A tyrosine on a strand, near a run of three methionines, marks this site on a Type I restriction enzyme HsdR N-terminal domain-containing protein from Bacteroidales. A 77-residue minibinder faces it with helices 2 and 4. Every structure and binding call here is computed, and none is measured.

Target: MKHGEHGKHGKHGKHGEHGEHGEHGEHQEHREHQEHGEHREALIWDPLRKKQVALTPEERVRQWFIGVLQQRMKVPAHMMMSEVSMNFGRKLFRADILVYGRDTAPLMVVECKRPEVDMSREVLDQVLRYNLALEVKYLAITNGTKTFGFVRSGDTFVQLNEFPDWETMQKSEP

Starting binder: ESEAEEIKKRVFPKFIRAAREMKRENPGESVEELQAKQRRLLRRYVREHPEEFEKLGGNLLEFRNRVMDSVHKVLEQ

Folding the sequences together gives this model.
């Protein structure tokens, strides 16, 4: 459908990005044409959140990278979450995608940017600093055309030449 | 599915009790230290009971996070 070769499903009503407990067929009704208004957002199925979400440029990047995680890094779909919050101490952190290990420990944070965001040193440094407080071993930053991977080394991140697969990520201690 | 719910009903209170007990037994530790201990406890429990957590299937992470969110609330009190 919309997400490359992993396109997907139809749509949900307004505010489809929430209401997971409403997935028991809480579709309002088929009024999809009534809102031929100018401000309609296209939708895409998010297999991690199991709901329709707005297909923004950033969401397209996020959905593409979910495919990369599954296909190239062999991450099981049920060991990832999209748009997840985490508490560390009294601080709340957010990740576009969070990859978990087999023992449910967070392993990799993925930050997704719109394609038009230049992956400059300043942008990368900002993301790296935000994620230093998390005790997560791996970090990925992508805008869909450029992707950078990092592994934690002490109180900093060191750039990777390539991403390890899910099994390899779990063999490293933070 | 019904088995997954039984696992959740048994496991969730276990971690809440563990958090309360850990807070009582370690009054000088920070919230961050207690949270780290609880994360390690959960990781160990998952490693020791892989078959239970396999039965949770696609709900595993959601349940894990609900446990940790509730544990964090207990530890912050």
């Amino acid at each position: 459908m919309k997400h490359g070769e992993h396109g997907k499903h139809g749509k949900h009503g307004k505010h489809g990005e929430h209401g997971e407990h409403g997935e028991h067929g809480e579709h309002q009704e088929h009024r999809e044409h009534q809102e031929h208004g100018e401000h309609r957002e296209a939708l895409i199925w998010d297999p991690l959140r199991k709901k329709q979400v707005a297909l923004t440029p950033e969401e397209r990047v996020r959905q593409w990278f979910i495919g990369v995680l599954q296909q190239r890094m062999k991450v099981p779909a049920h060991m990832m979450m999209s748009e997840v919050s985490m508490n560390f101490g009294r601080k709340l952190f957010r990740a576009d995608i969070l990859v978990y290990g087999r023992d449910t420990a967070p392993l990799m944070v993925v930050e997704c940017k719109r394609p038009e965001v230049d992956m400059s040193r300043e942008v990368l440094d900002q993301v790296l600093r935000y994620n230093l407080a998390l005790e997560v071993k791996y970090l990925a930053i992508t805008n869909g055309t450029k992707t950078f991977g990092f592994v934690r080394s002490g109180d900093t991140f060191v750039q990777l030449n390539e991403f390890p697969d899910w099994e390899t990520m779990q063999k490293s201690e933070p | 599915e019904s088995e997954a719910e039984e696992i959740k009903k048994r496991v969730f209170p276990k971690f809440i009790r563990a958090a309360r007990e850990m807070k009582r037994e370690n009054p000088g530790e920070s919230v961050e230290e207690l949270q780290a201990k609880q994360r390690r406890l959960l990781r160990r429990y998952v490693r020791e009971h892989p078959e239970e957590f396999e039965k949770l299937g696609g709900n595993l992470l959601e349940f894990r996070n609900r446990v940790m969110d509730s544990v964090h609330k207990v530890l912050e009190q």

Each round makes replacements in the parent, the best binder so far.

## Round 1: A36K

A36, on helix 2, has no steady target contact. As a result of A36K, predicted affinity increases, and the variant becomes the parent. K36 lies against target E135 and forms a salt bridge, so the gain likely comes from reaching a charge that alanine cannot.

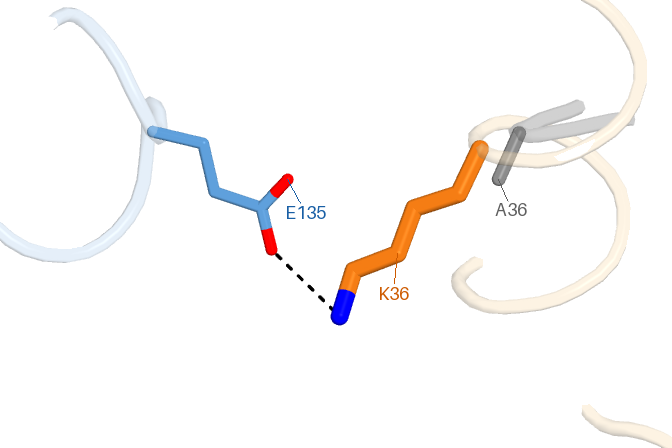
A36K beside target E135, with the old side chain gray, the new one orange and the target blue. These views use one predicted model apiece and draw its polar contacts as dashes; a bond that most other predictions lack is treated as absent in the text.

## Round 2: R39Q+N65D

R39 (helix 2) rests on target F88 and pairs with E135, while N65 (helix 4) hydrogen-bonds to target Y100. Predicted verdict: a large loss. The pose shifts, Q39 has no steady partner, and D65 only grazes target M81. Losing the Y100 bond may matter, but neither replacement is isolated.

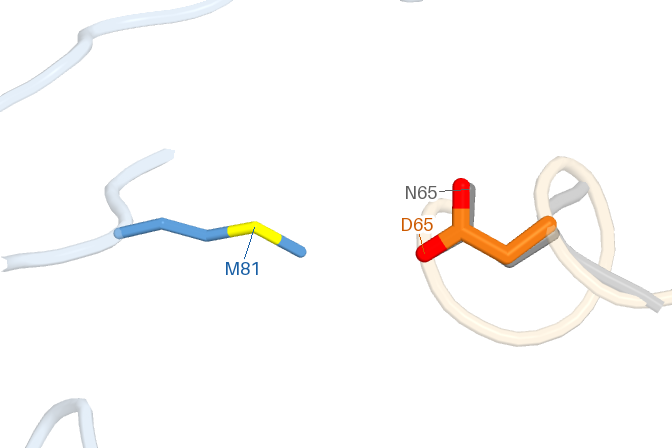
N65D near target M81, with the old binder laid onto the new pose.

## Round 3: V31L+E52M

V31 (helix 2) touches target G89, and E52 (helix 3) has no steady contact. In this variant the modelled interaction is strengthened, and both replacements are kept. L31 reaches target R90 as well as G89, while M52 stays unengaged. Leucine's longer reach is a plausible cause, though untested alone.

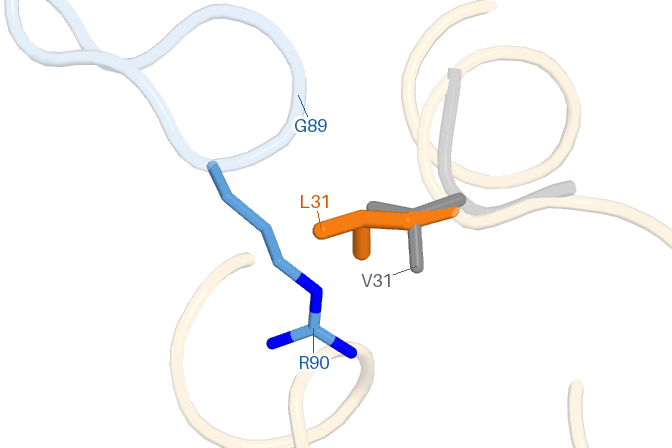
V31L with target G89 and R90.

## Round 4: Q35I+N65E

Q35 (helix 2) hydrogen-bonds to the target's G89 backbone, and N65 to its Y100. Against the parent, the pair is predicted to make a far poorer binder. No reliable pose emerges. Both amides give way to side chains that cannot normally donate hydrogen bonds, which may unseat both helices.

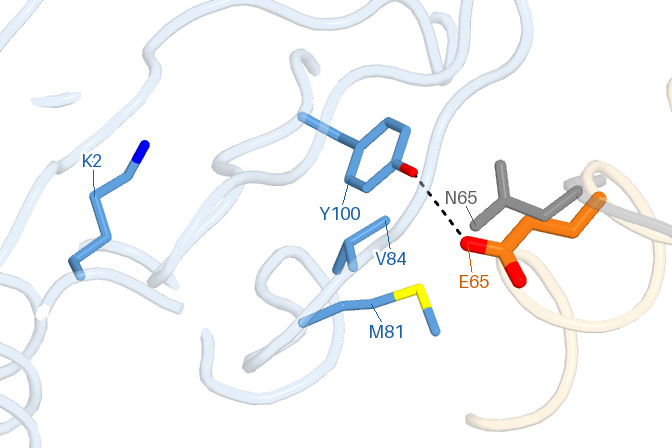
N65E with target M81, V84 and Y100.

## Round 5: R39A+R47I

R39 lies on target F88, and R47 (helix 2) forms a salt bridge with target D103. Here is the call: predicted binding is down. A39 loses contact, and I47 still touches D103 but has no charge to offer. The missing salt bridge is a likely contributor.

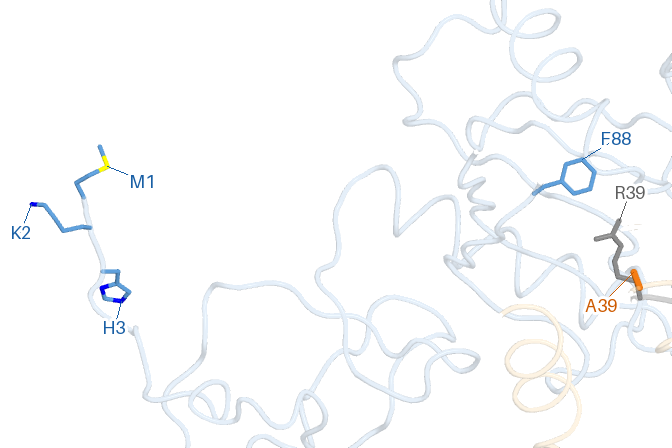
R39A with target F88 and N-terminal M1, K2 and H3.

## Round 6: R39N+M68F

R39 contacts target F88, while M68 (helix 4) has no steady partner. With both replacements present, the binder's hold is expected to stay about the same, and the parent stands. Neither new side chain engages. The pose shifts, bringing binder K36 onto F88 and giving binder Q35 and H72 new bonds to the target backbone, which may compensate.

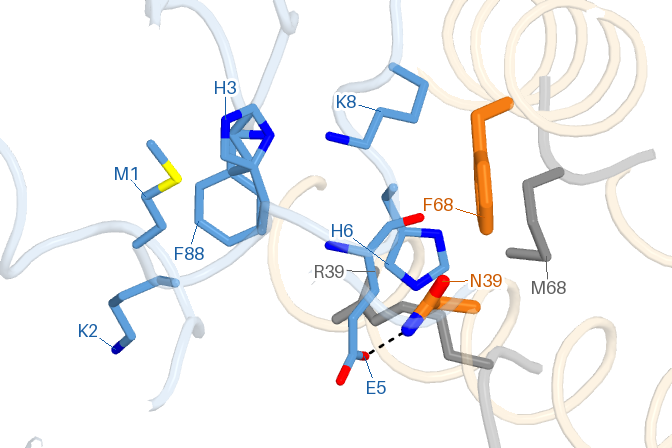
R39N+M68F with target F88 and several N-terminal residues.

## Round 7: E76A

E76, at the end of helix 4, forms a salt bridge with target R90. After E76A, predicted affinity holds, and the parent stays. A76 only brushes R90, so this peripheral ion pair seems to add little.

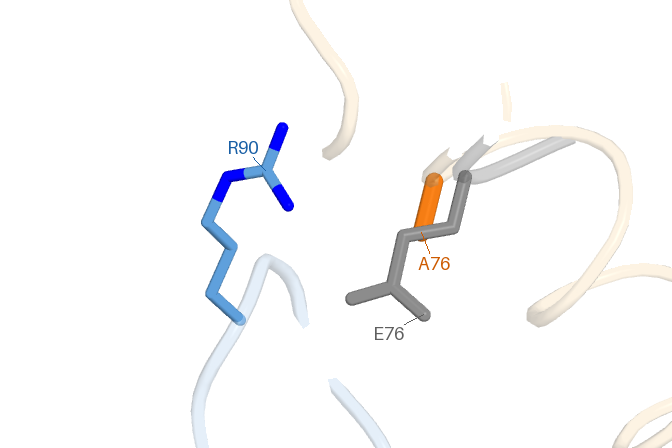
E76A beside target R90.

## Round 8: R39Q+R43D

R39 touches target F88. R43 (helix 2) lies across target D103 and A105, pairing with the aspartate's charge. Computed verdict: a large loss. The binder finds no dependable pose. Repulsion between binder D43 and target D103 is a reasonable inference, though the replacements arrive together.

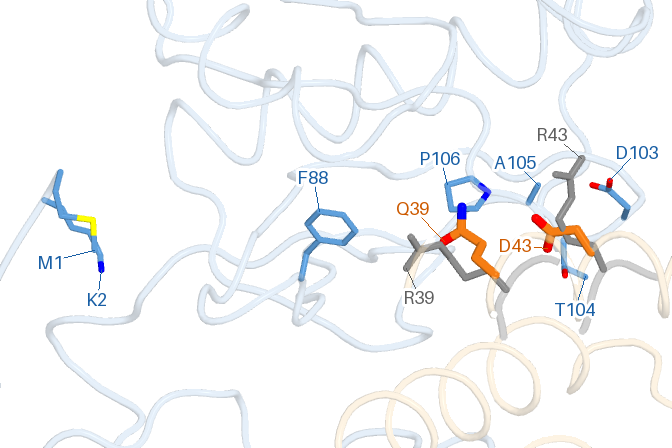
R39Q+R43D with target F88 and D103 through P106.

## Round 9: Q35N+L42V

Q35 bonds to the backbone of target G89, and L42 (helix 2) grazes target T104. In this variant the predicted interaction is weakened. N35 keeps the bond and touches target F88, while V42 still grazes T104. Binder K36 and R43 lose their salt bridges, although binder R40 picks up target E135. The shorter side chains may seat helix 2 differently.

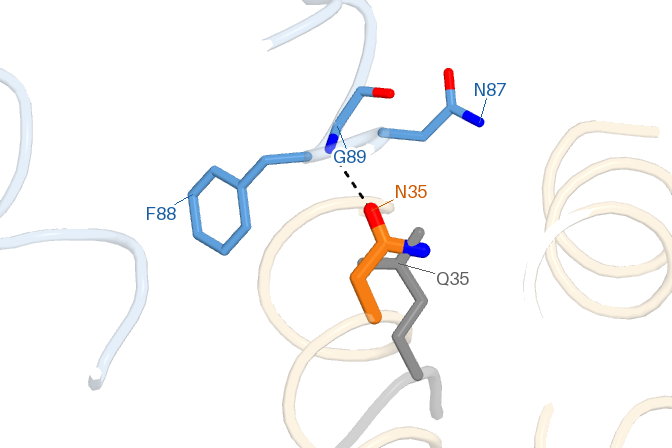
Q35N with target N87, F88 and G89.

## Round 10: R43N

R43 pairs with target D103 and rests on A105. Against the parent, R43N is predicted to leave a poorer binder. N43 keeps A105 and hydrogen-bonds to target T104, but the salt bridge goes, as does binder N65's bond to target Y100. A short neutral amide apparently cannot stand in for arginine here.

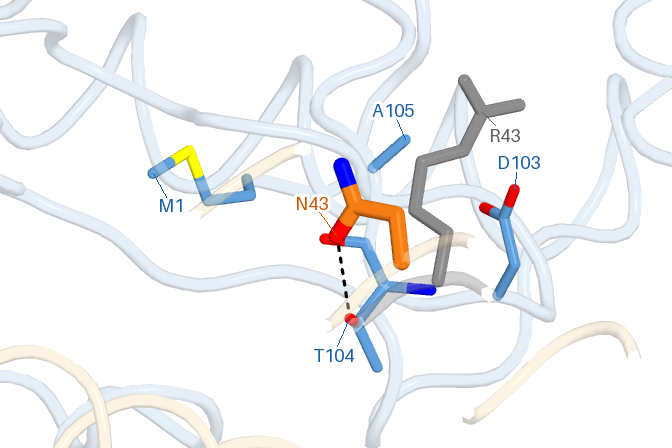
R43N with target D103, T104 and A105.

## Round 11: M68Y

M68 has no consistent target contact. The call for M68Y: computed binding is sharply down. Y68 just reaches target T104, while binder V46, R64 and N65 lose their links to target T104, P106 and Y100, respectively. Phenylalanine is tolerated alongside R39N in round 6, so the hydroxyl may be more disruptive than the ring.

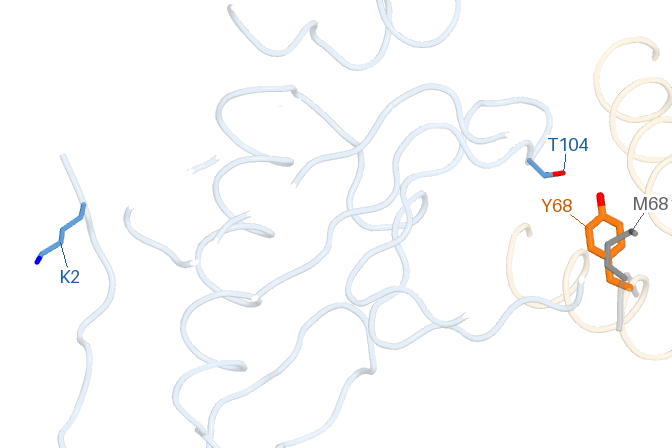
M68Y with target K2 and T104.

## Round 12: V74I

V74, on helix 4, does not steadily touch the target. With V74I present, the binder's hold is expected to remain much as it is, and the parent stays. I74 is equally uninvolved, which probably explains the result.

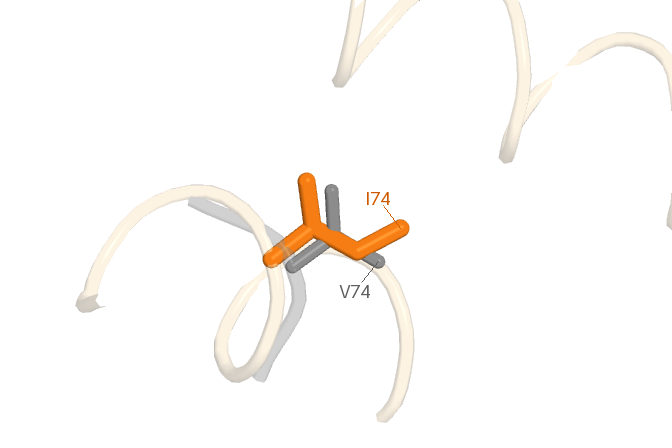
V74I, with no target residue close enough to draw.

## Round 13: R39Q+D69N

R39 sits on target F88, and D69 (helix 4) skims target N87. As a result of R39Q+D69N, predicted affinity increases, and this becomes the parent. Q39 only grazes target A105 and P106, and N69 still skims N87. Elsewhere, binder Q35 bonds to the N87 backbone, K36 settles on F88, and R43 gains a salt bridge to target E173.

Removing the arginine may make room for its neighbors. However, the same Q35 and K36 contacts appear in rounds 5 and 6 without a gain, and R39Q features in two large losses, so neither replacement can take sole credit.

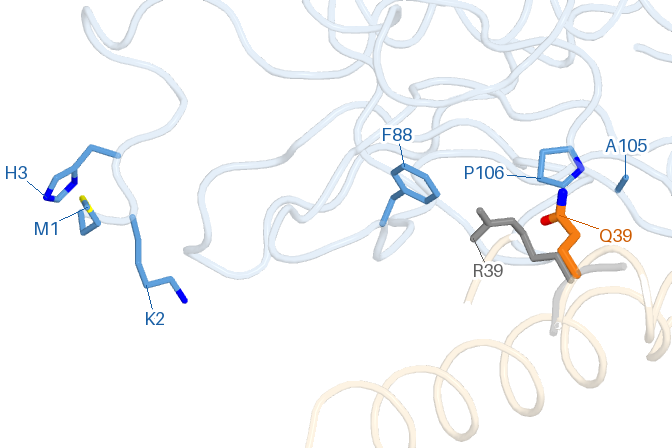
R39Q with target F88, A105 and P106.

## Round 14: R43P

R43 now pairs with target D103 and E173 and touches A105. Predicted verdict on R43P: a large loss. No trustworthy pose remains. Proline removes the charge and probably distorts helix 2 as well.

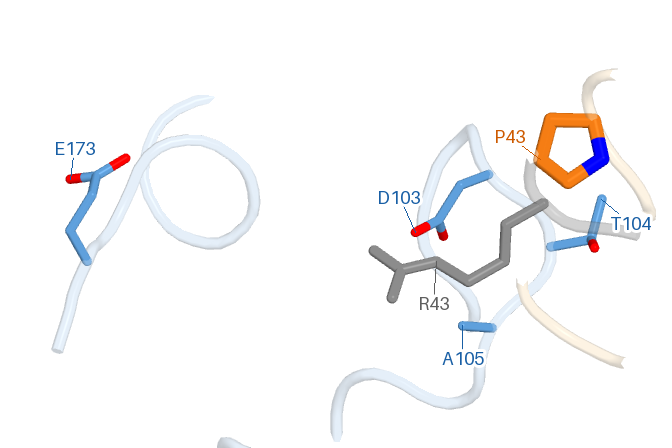
R43P with target D103, T104, A105 and E173.

## Round 15: Q39N+L61S

Q39 lightly touches target A105 and P106, while L61 (helix 4) nestles among target M79, M80, M81 and Y100. In this variant the modelled interaction is greatly weakened. S61 bonds to the backbone of target H78 but loses M79 and M80. N39 grazes P106, and binder R43 releases target E173. Since asparagine at 39 is tolerated in round 6, lost hydrophobic packing is the likelier cause.

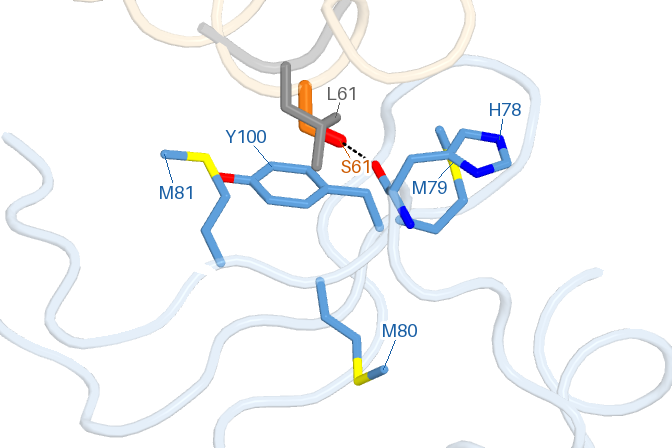
L61S with target H78, M79, M80, M81 and Y100.

## Round 16: K36Y+H72Q

K36 lies on target F88 and pairs with E135. H72 (helix 4) touches target N87 and bonds to the G89 backbone. Against the parent, the pair is predicted to give a poorer binder. Q72 preserves the histidine's contacts, whereas Y36 leaves F88 and meets E135 without a salt bridge, which points to position 36.

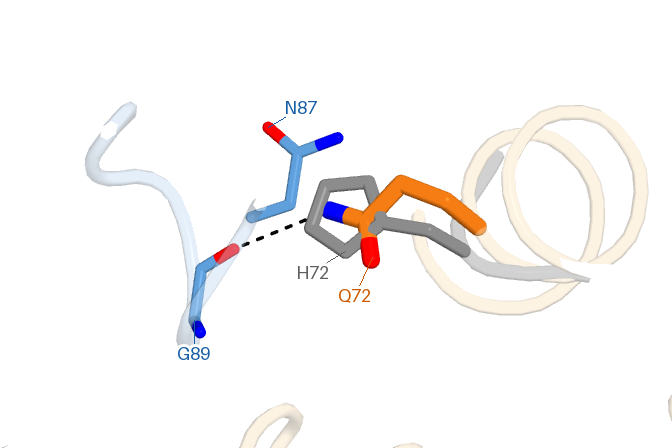
H72Q with target N87 and G89.

## What the target wants

The best design is the round 13 parent, carrying V31L+A36K+R39Q+E52M+D69N. It is predicted to bind far better than the start, with a confidently modelled interface.

Final binder: ESEAEEIKKRVFPKFIRAAREMKRENPGESLEELQKKQQRLLRRYVREHPEMFEKLGGNLLEFRNRVMNSVHKVLEQ

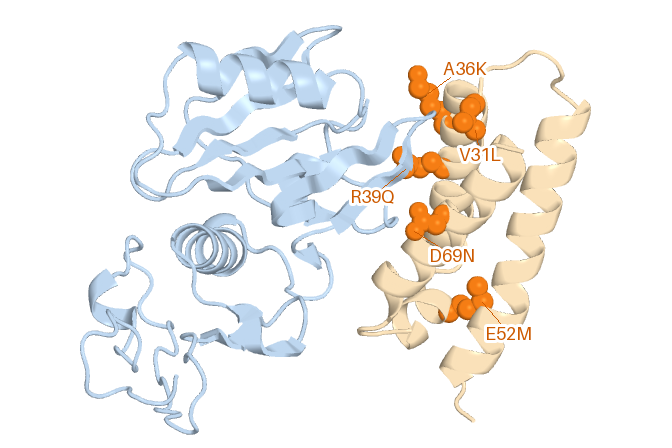
The final complex, target pale blue and binder pale orange, with side chains that differ from the start as orange spheres.

On binder helix 2, the predictions favor long, positive side chains: K36 for target E135, R43 for target D103 and E173, and R47 for D103. They also favor glutamine at 35, bonding to the target backbone at N87 and G89, and possibly leucine at 31.

On helix 4, they favor a hydrophobic L61 against the target's methionines and an N65 amide bonded to target Y100. Binder V46, L60 and R64 pack around target T104, though no round replaces them. Position 39 can do without arginine, and V74I and E76A look neutral.

The predictions argue against aspartate, asparagine or proline at 43 and tyrosine at 68. With less certainty, because the evidence comes from paired replacements, they also disfavor acids at 65, serine at 61, shorter side chains at 35, and losing the charge at 36 or 47.